Substitutions in a minibinder directed at MlaB

The target was the MlaB component of the ABC-type transporter Mla from Celerinatantimonas.

Target sequence: MANGSFARIDDQVLGFTGCWTMATVRELWEQLSTESFNCADLEKIEQIDSAGLAAIITALLSGHDSEEINLRHCPESIKPLVTLYGFEPYLIHSSETGLTAE

Starting sequence of the 93-residue minibinder: SKRRYFFVLIEYEEDGKEKRYAIFIEKTDDKIKASVQVEIDGKPFKLKLEIDKNGNVTIVYADPDLSEETIKTVLDILAAALKNDSPSIYVKN

Here is the predicted structure of the unmutated complex.
Amino acid sequence: MANGSFARIDDQVLGFTGCWTMATVRELWEQLSTESFNCADLEKIEQIDSAGLAAIITALLSGHDSEEINLRHCPESIKPLVTLYGFEPYLIHSSETGLTAE
Amino acid sequence: SKRRYFFVLIEYEEDGKEKRYAIFIEKTDDKIKASVQVEIDGKPFKLKLEIDKNGNVTIVYADPDLSEETIKTVLDILAAALKNDSPSIYVKN
């Protein structure tokens, strides 16, 4: 069973690694919920589902104004879930990829 | 306006079927928005609900074939979650 993890990679940036699913989130949430950050780097995610995304986004929004958060390197496979949860604007705002309509 | 966010994750087996609920909740002063993915034996169904301050429920979106029983279960989970106003994770016995 693949484990998930996270680590601080910059003052306000946490990097997320491995498996962030219903099976792993219970253990990971207790640690994650104590962190303050406004950017989640998802480049090293190996597996993620609606449960993992819900936990990461909730941690991002804990104690912070929602307009200052962003998701970096979001896998294409979960972008529909980001939209379901209502955070597509934060994805677009954070991307700076040149994909936004201007 | 002030917004609060939390989630509820529930997994249990009933009648030989594995059911998973991932509910993301946005709460403001005048309404609650719940974005829900339900998985029944791995098959996902999406549901979006709004509940106003009087308790009136609006189904904003529901995938076809979601049963009334499943929607009622989501509403019961929401009612319990709103009493605690904090994330909760329950994996079945």

All structures and changes in binding described here were computed predictions, not measurements.

The first variant was Y5M+F7M+L9W+I10A, in the binder's first strand. Y5 had touched target L61; F7, target W29, A54, A55 and T58; and L9, target M22, V25 and A51. I10 had grazed target M22. Binding after these substitutions was predicted to be reduced. The binder shifted: M5 added target T58 and S62, M7 kept only target W29 and A55, and W9 lay against target V25, R26 and W29. The bulky tryptophan may have displaced the strand, but its effect was not isolated.

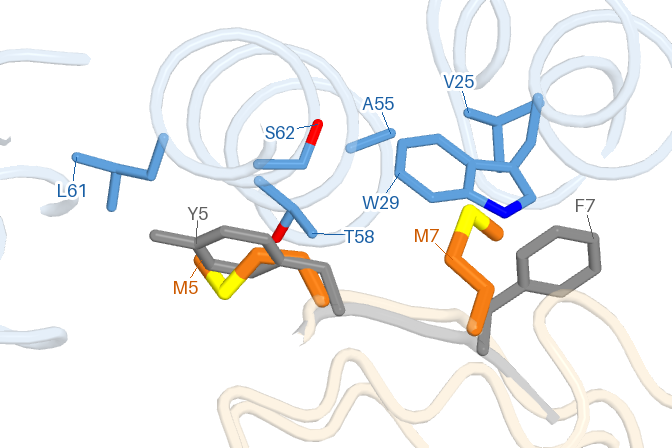
F7M and Y5M near target W29, A55, T58 and L61, with the old binder laid onto the new pose (old side chains gray, new ones orange, target residues blue). Throughout, dashed lines are the polar contacts of just the one model drawn; the text follows the consensus of the predictions, so the two can differ.

In Y5H+Y21H+Q37K+V91L, the original Y5 and Q37 had contacted target L61 and S50, respectively, while Y21 and V91 had brushed target M22 and R26. The likely effect was much weaker predicted binding. The binder could not be placed reliably, leaving no contacts to explain the loss.

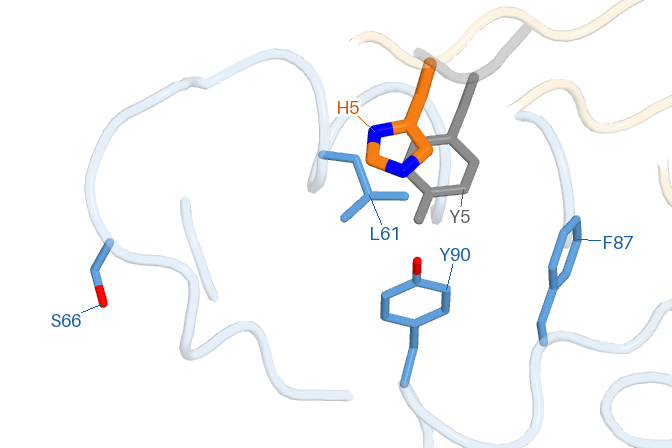
Y5H with target L61, S66, F87 and Y90.

F6K replaced a first-strand residue in marginal contact with target T58. In this binder, it was predicted to reduce binding. K6 made no lasting target contact. So little contact was lost that the phenylalanine may have mattered more as hydrophobic support for the binder's own fold.

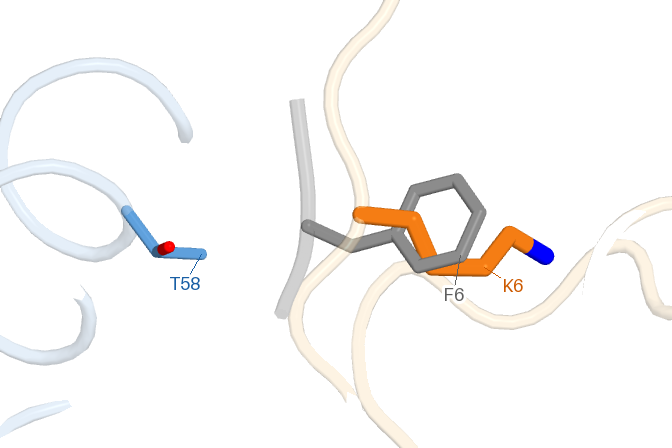
F6K with target T58.

F24A removed a second-strand ring that had rested against target I57, Y85 and F87. Predicted binding after F24A was reduced. A24 retained only target Y85, and binder F7 lost target W29. A methyl group was probably too short to span this hydrophobic patch.

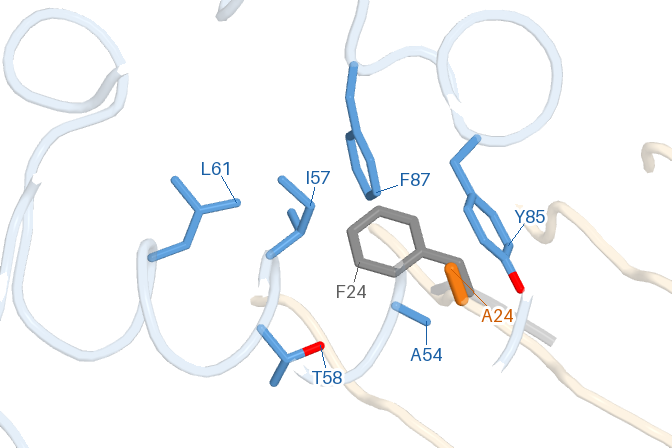
F24A with target I57, Y85, F87 and neighbouring residues.

V36A shortened a third-strand residue that scarcely reached target L84. The expected effect was stronger binding, and the variant became the working design. A36 remained peripheral, but binder F7 gained target V25 and binder Q37 gained target L81, while binder F24 lost target F87. The benefit was presumably indirect, perhaps a small adjustment in how the sheet sat on the target.

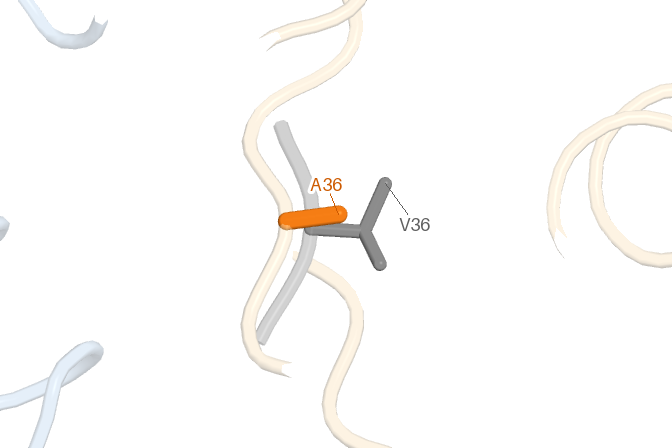
V36A, with no target residue close enough to be drawn.

A22Q enlarged a second-strand residue lying against target S50. In this binder, it was predicted to reduce binding greatly. No dependable model of the complex emerged. Glutamine may have needed more room than was available beside target S50.

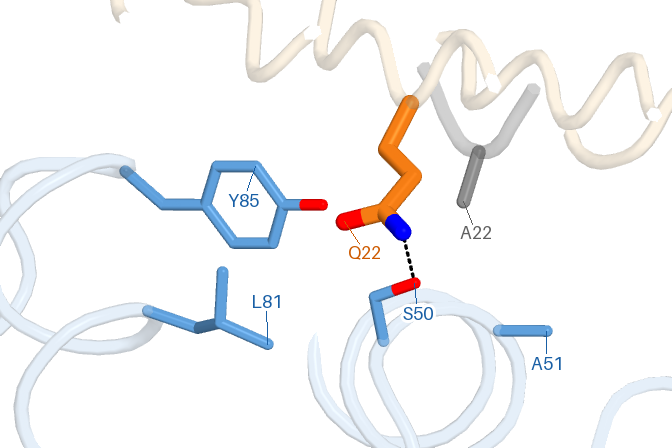
A22Q with target S50, A51, L81 and Y85.

F7S put a small polar residue in place of the ring covering target V25, W29, A54, A55 and T58. Modelled binding after F7S was sharply reduced, and the binder's placement became uncertain. Made alone, the substitution probably left a broad, mostly nonpolar surface without a partner.

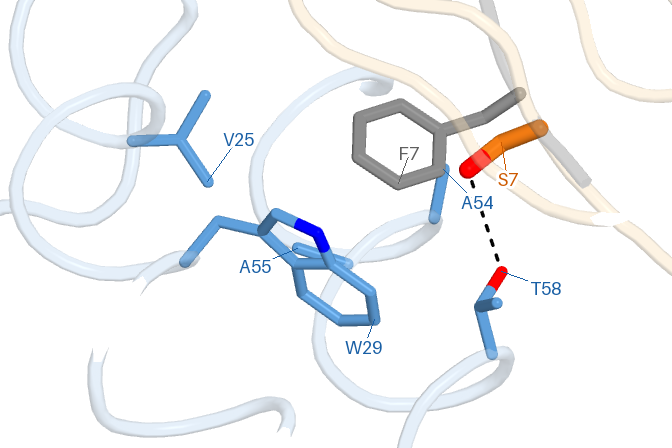
F7S with target V25, W29, A54, A55 and T58.

Q37H altered a third-strand residue in contact with target S50 and L81. The likely effect was stronger predicted binding, and Q37H joined V36A in the working design. H37 preserved both contacts and added a hydrogen bond to target S50. The imidazole ring plausibly suited this mixed site, offering a polar nitrogen to the serine and a flat surface to the leucine.

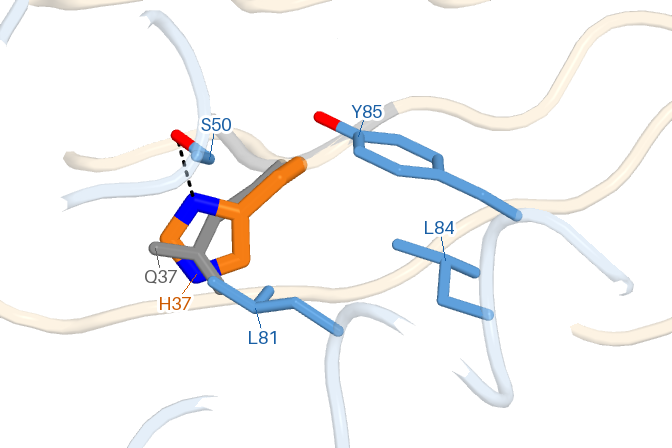
Q37H with target S50, L81, L84 and Y85.

F7A again removed the ring that spanned target V25, W29, A54, A55 and T58. In this binder, it greatly reduced computed binding. A7 reached only target A54, and binder I89 exchanged target V25 and R26 for W29. Nonpolar character alone was apparently insufficient without enough bulk to cover the patch.

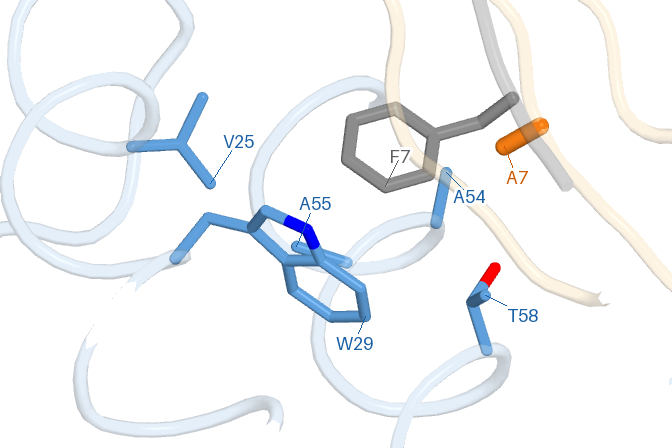
F7A with target V25, W29, A54, A55 and T58.

The next variant was Y5P+F7H+E11R+P87V. Y5, E11 and the loop residue P87 had touched target L61, M22 and W29, respectively, and F7 had covered the patch around target W29 and A55. Predicted binding after these substitutions was greatly reduced. In a shifted pose, P5 and R11 kept their partners and H7 touched target A54 and hydrogen-bonded to target T58, but neither H7 nor V87 reached target W29. That loss and the strand-disrupting proline could both have contributed.

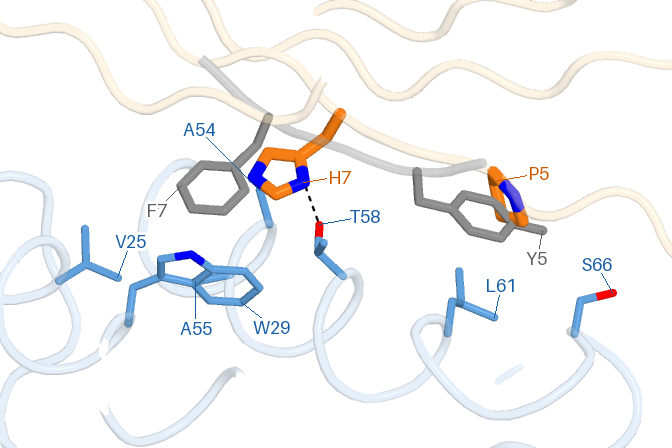
F7H and Y5P with target W29, A54, T58, L61 and nearby residues.

Y5I exchanged the tyrosine resting on target L61 for a branched aliphatic residue. The expected effect was weaker binding. I5 touched target T58 and L61, and binder R3 and E26 gained contacts with target Y90, while binder F7 lost target V25. These mixed changes did not clearly explain the decline.

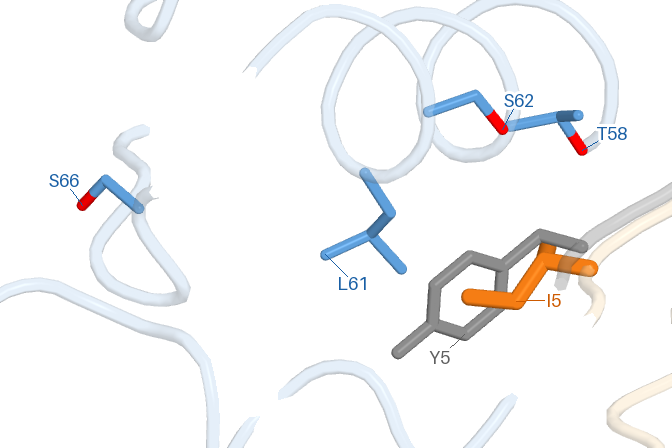
Y5I with target T58, L61, S62 and S66.

K48R changed a fourth-strand lysine that lay against target L84 and hydrogen-bonded to its backbone. In this binder, it did not appreciably alter predicted binding and was not retained. R48 kept both interactions and added a hydrogen bond to the backbone of target T83. Either long, basic side chain seemed adequate, perhaps because the extra bond merely replaced one to water.

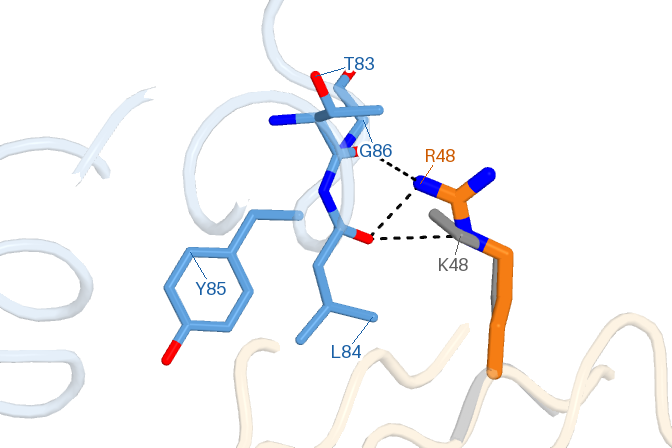
K48R with target T83, L84, Y85 and G86.

F6M replaced the phenylalanine that grazed target T58. Computed binding after F6M was essentially unchanged, and the working design kept F6. M6 made the same glancing contact, while binder I89 lost target V25. Together with F6K, this suggested that position 6 favored a hydrophobic residue but did not need a ring.

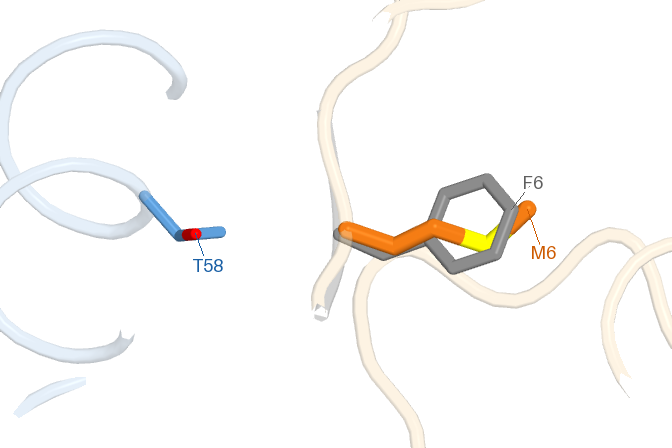
F6M with target T58.

F7A+F24L+A36I+H37K involved three strands. F7 had covered the patch around target W29; F24 had touched target I57, T58 and Y85; A36 had skimmed target L84; and H37 had engaged target S50 and L81. The likely effect was much weaker predicted binding. No reliable arrangement of the complex was obtained. F7A, already damaging alone, might have sufficed, so little could be inferred about the others.

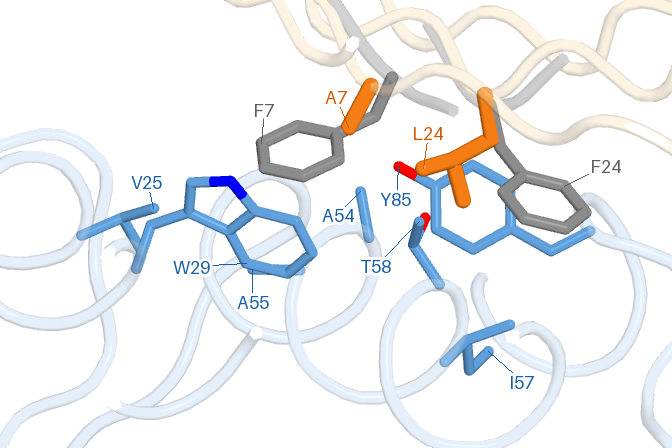
F24L and F7A near target W29, A55, I57 and Y85, with the variant laid onto the earlier design's pose.

Y90S removed a ring from the binder's sixth strand that only just reached target R26. In this binder, it was predicted to reduce binding. S90 had no persistent target contact. Binder L9 traded target A51 for R26, binder A22 traded target S50 for M22 and A51, and binder E11 lost target M22. The tyrosine may therefore have helped to position the sheet.

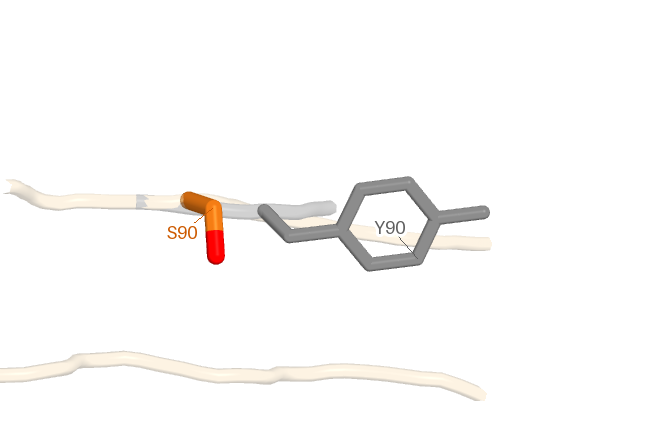
Y90S, with the old binder laid onto the new pose and no target residue close enough to be drawn.

In F7S+F24L+D85R+S88L, the original F7 had contacted target V25, W29, A54, A55 and T58, and F24 had contacted target I57, T58 and Y85. Neither D85, in a loop, nor S88, in the sixth strand, had consistently touched the target. Predicted binding after these substitutions was improved, and all four entered the working design.

S7 hydrogen-bonded to target T58 and the backbone of target A54, L24 lay against target I57, Y85 and F87, and L88 covered target W29 and A55. R85 made no regular contact. Binder A22 gained a hydrogen bond from its backbone to target Y85, and binder Y90 settled against target R26, while binder L9 and I89 lost contacts. Because F7S alone had been very unfavorable, L88 plausibly took over part of the ring's hydrophobic role and left the serine free to serve as a polar partner. No variant isolated that contribution, so the gain belonged to the combination.

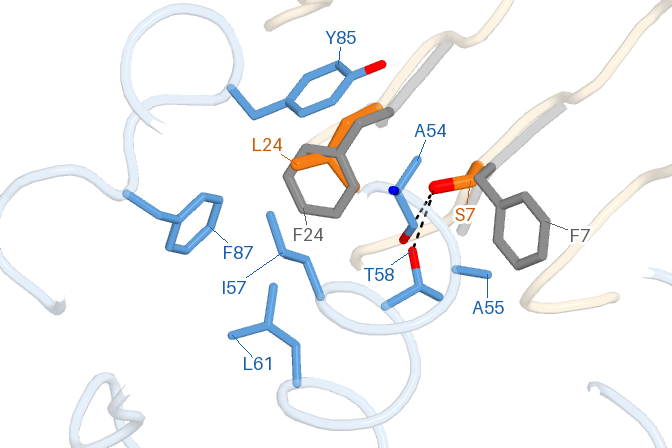
F24L and F7S with target A54, A55, I57, T58, Y85 and F87.

Y5I+I10V+A22D+Y90D followed. Y5 had touched target L61, I10 had grazed target M22, and A22 had engaged target S50 and Y85. Binder Y90 had rested on target V25 and R26 and hydrogen-bonded to the backbone of target M22. The expected effect was far weaker binding. The pose shifted, and D22 formed hydrogen bonds with target S50 and Y85 but sat close to target D49, while V10 and D90 held no stable contacts. Repulsion between the aspartates and loss of the tyrosine's packing may have outweighed the new bonds, although their effects were not separated.

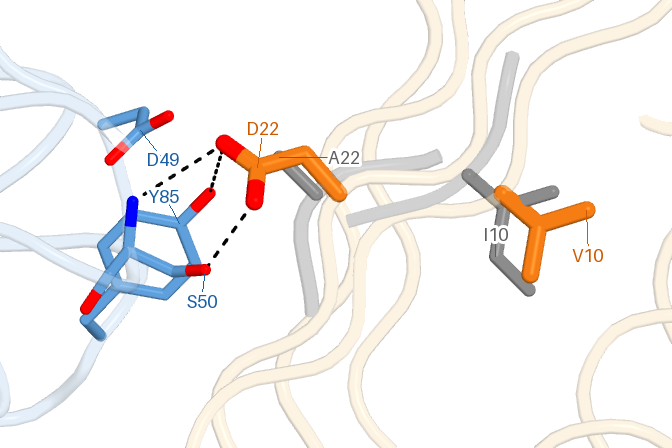
A22D and I10V with target D49, S50 and Y85, the old binder laid onto the new pose.

L9M replaced the first-strand leucine touching target M22 and A51. In this binder, it reduced modelled binding. M9 kept both partners and also reached target A54 and A55, and binder A22 gained target A51. The contacts did not account for the result, though ordering the more flexible methionine may have carried a cost.

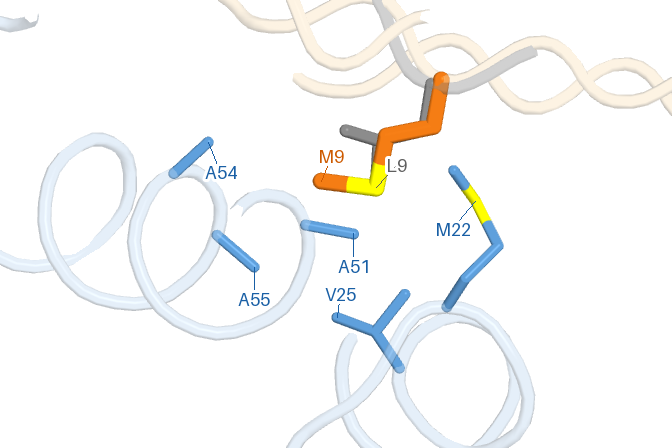
L9M with target M22, V25, A51, A54 and A55.

In R3H+Y5M+L24F+A36G, the loop residue R3 had lacked a regular target contact, Y5 had touched target L61, L24 had lain against target I57, Y85 and F87, and A36 had brushed target L84. Predicted binding after these substitutions was greatly reduced. The binder's position on the target was unresolved, and the loss could not be assigned to any one substitution.

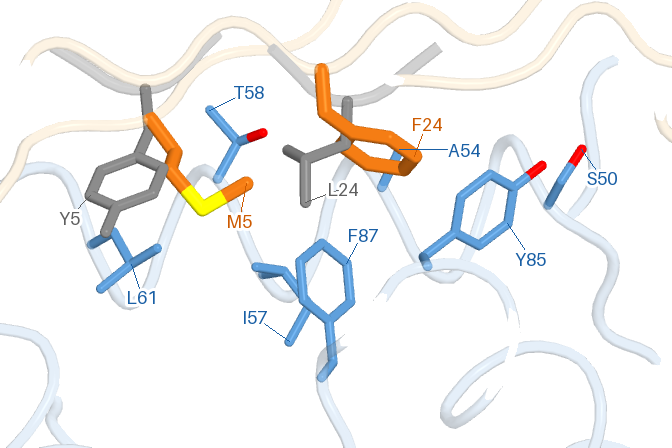
L24F and Y5M with target I57, L61, Y85, F87 and neighbouring residues.

The best design overall was thus the starting binder with F7S+F24L+V36A+Q37H+D85R+S88L. It was predicted to bind far better than the start, and its interface was modelled with confidence.

Final sequence: SKRRYFSVLIEYEEDGKEKRYAILIEKTDDKIKASAHVEIDGKPFKLKLEIDKNGNVTIVYADPDLSEETIKTVLDILAAALKNRSPLIYVKN

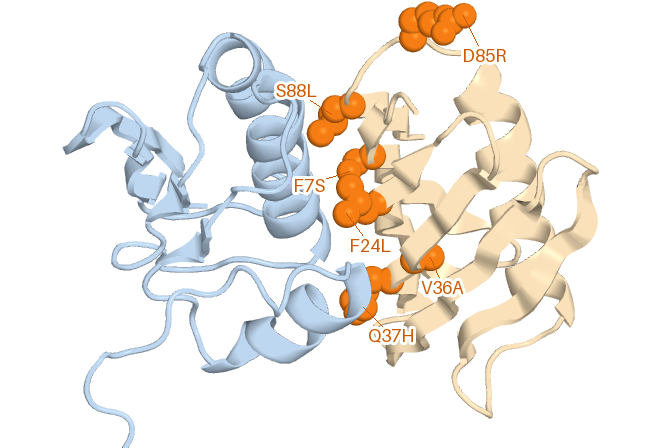
The final complex, with the target pale blue, the binder pale orange and the side chains that differ from the start shown as orange spheres.

Taken together, the predictions favored a binder that covered two hydrophobic patches on the target. The patch around target W29 and A55 called for a bulky nonpolar partner, supplied either by binder F7 or by binder L88 with S7 hydrogen-bonding nearby; binder P87 also rested there. The patch at target I57, Y85 and F87 suited phenylalanine at binder position 24, or leucine in the final combination. Around these, the models preferred binder Y5 on target L61, binder L9 on target M22 and A51, and binder Y90 on target V25 and R26.

At the more polar sites, the predictions favored histidine at binder position 37 and a small alanine at position 22, both beside target S50, and accepted lysine or arginine at position 48 against the backbone of target L84. Binder S35 also hydrogen-bonded to that backbone and binder R20 formed a salt bridge with target D49, although neither was varied. At the margin of the interface, alanine was preferred to valine at binder position 36, and a hydrophobic residue to lysine at position 6. The predictions argued against shrinking binder F7 without other cover for its patch, truncating position 24 to alanine or position 90 to serine, and placing a larger or, less certainly, an acidic residue at position 22. Added contacts alone, as with Y5I and L9M, did not ensure stronger predicted binding.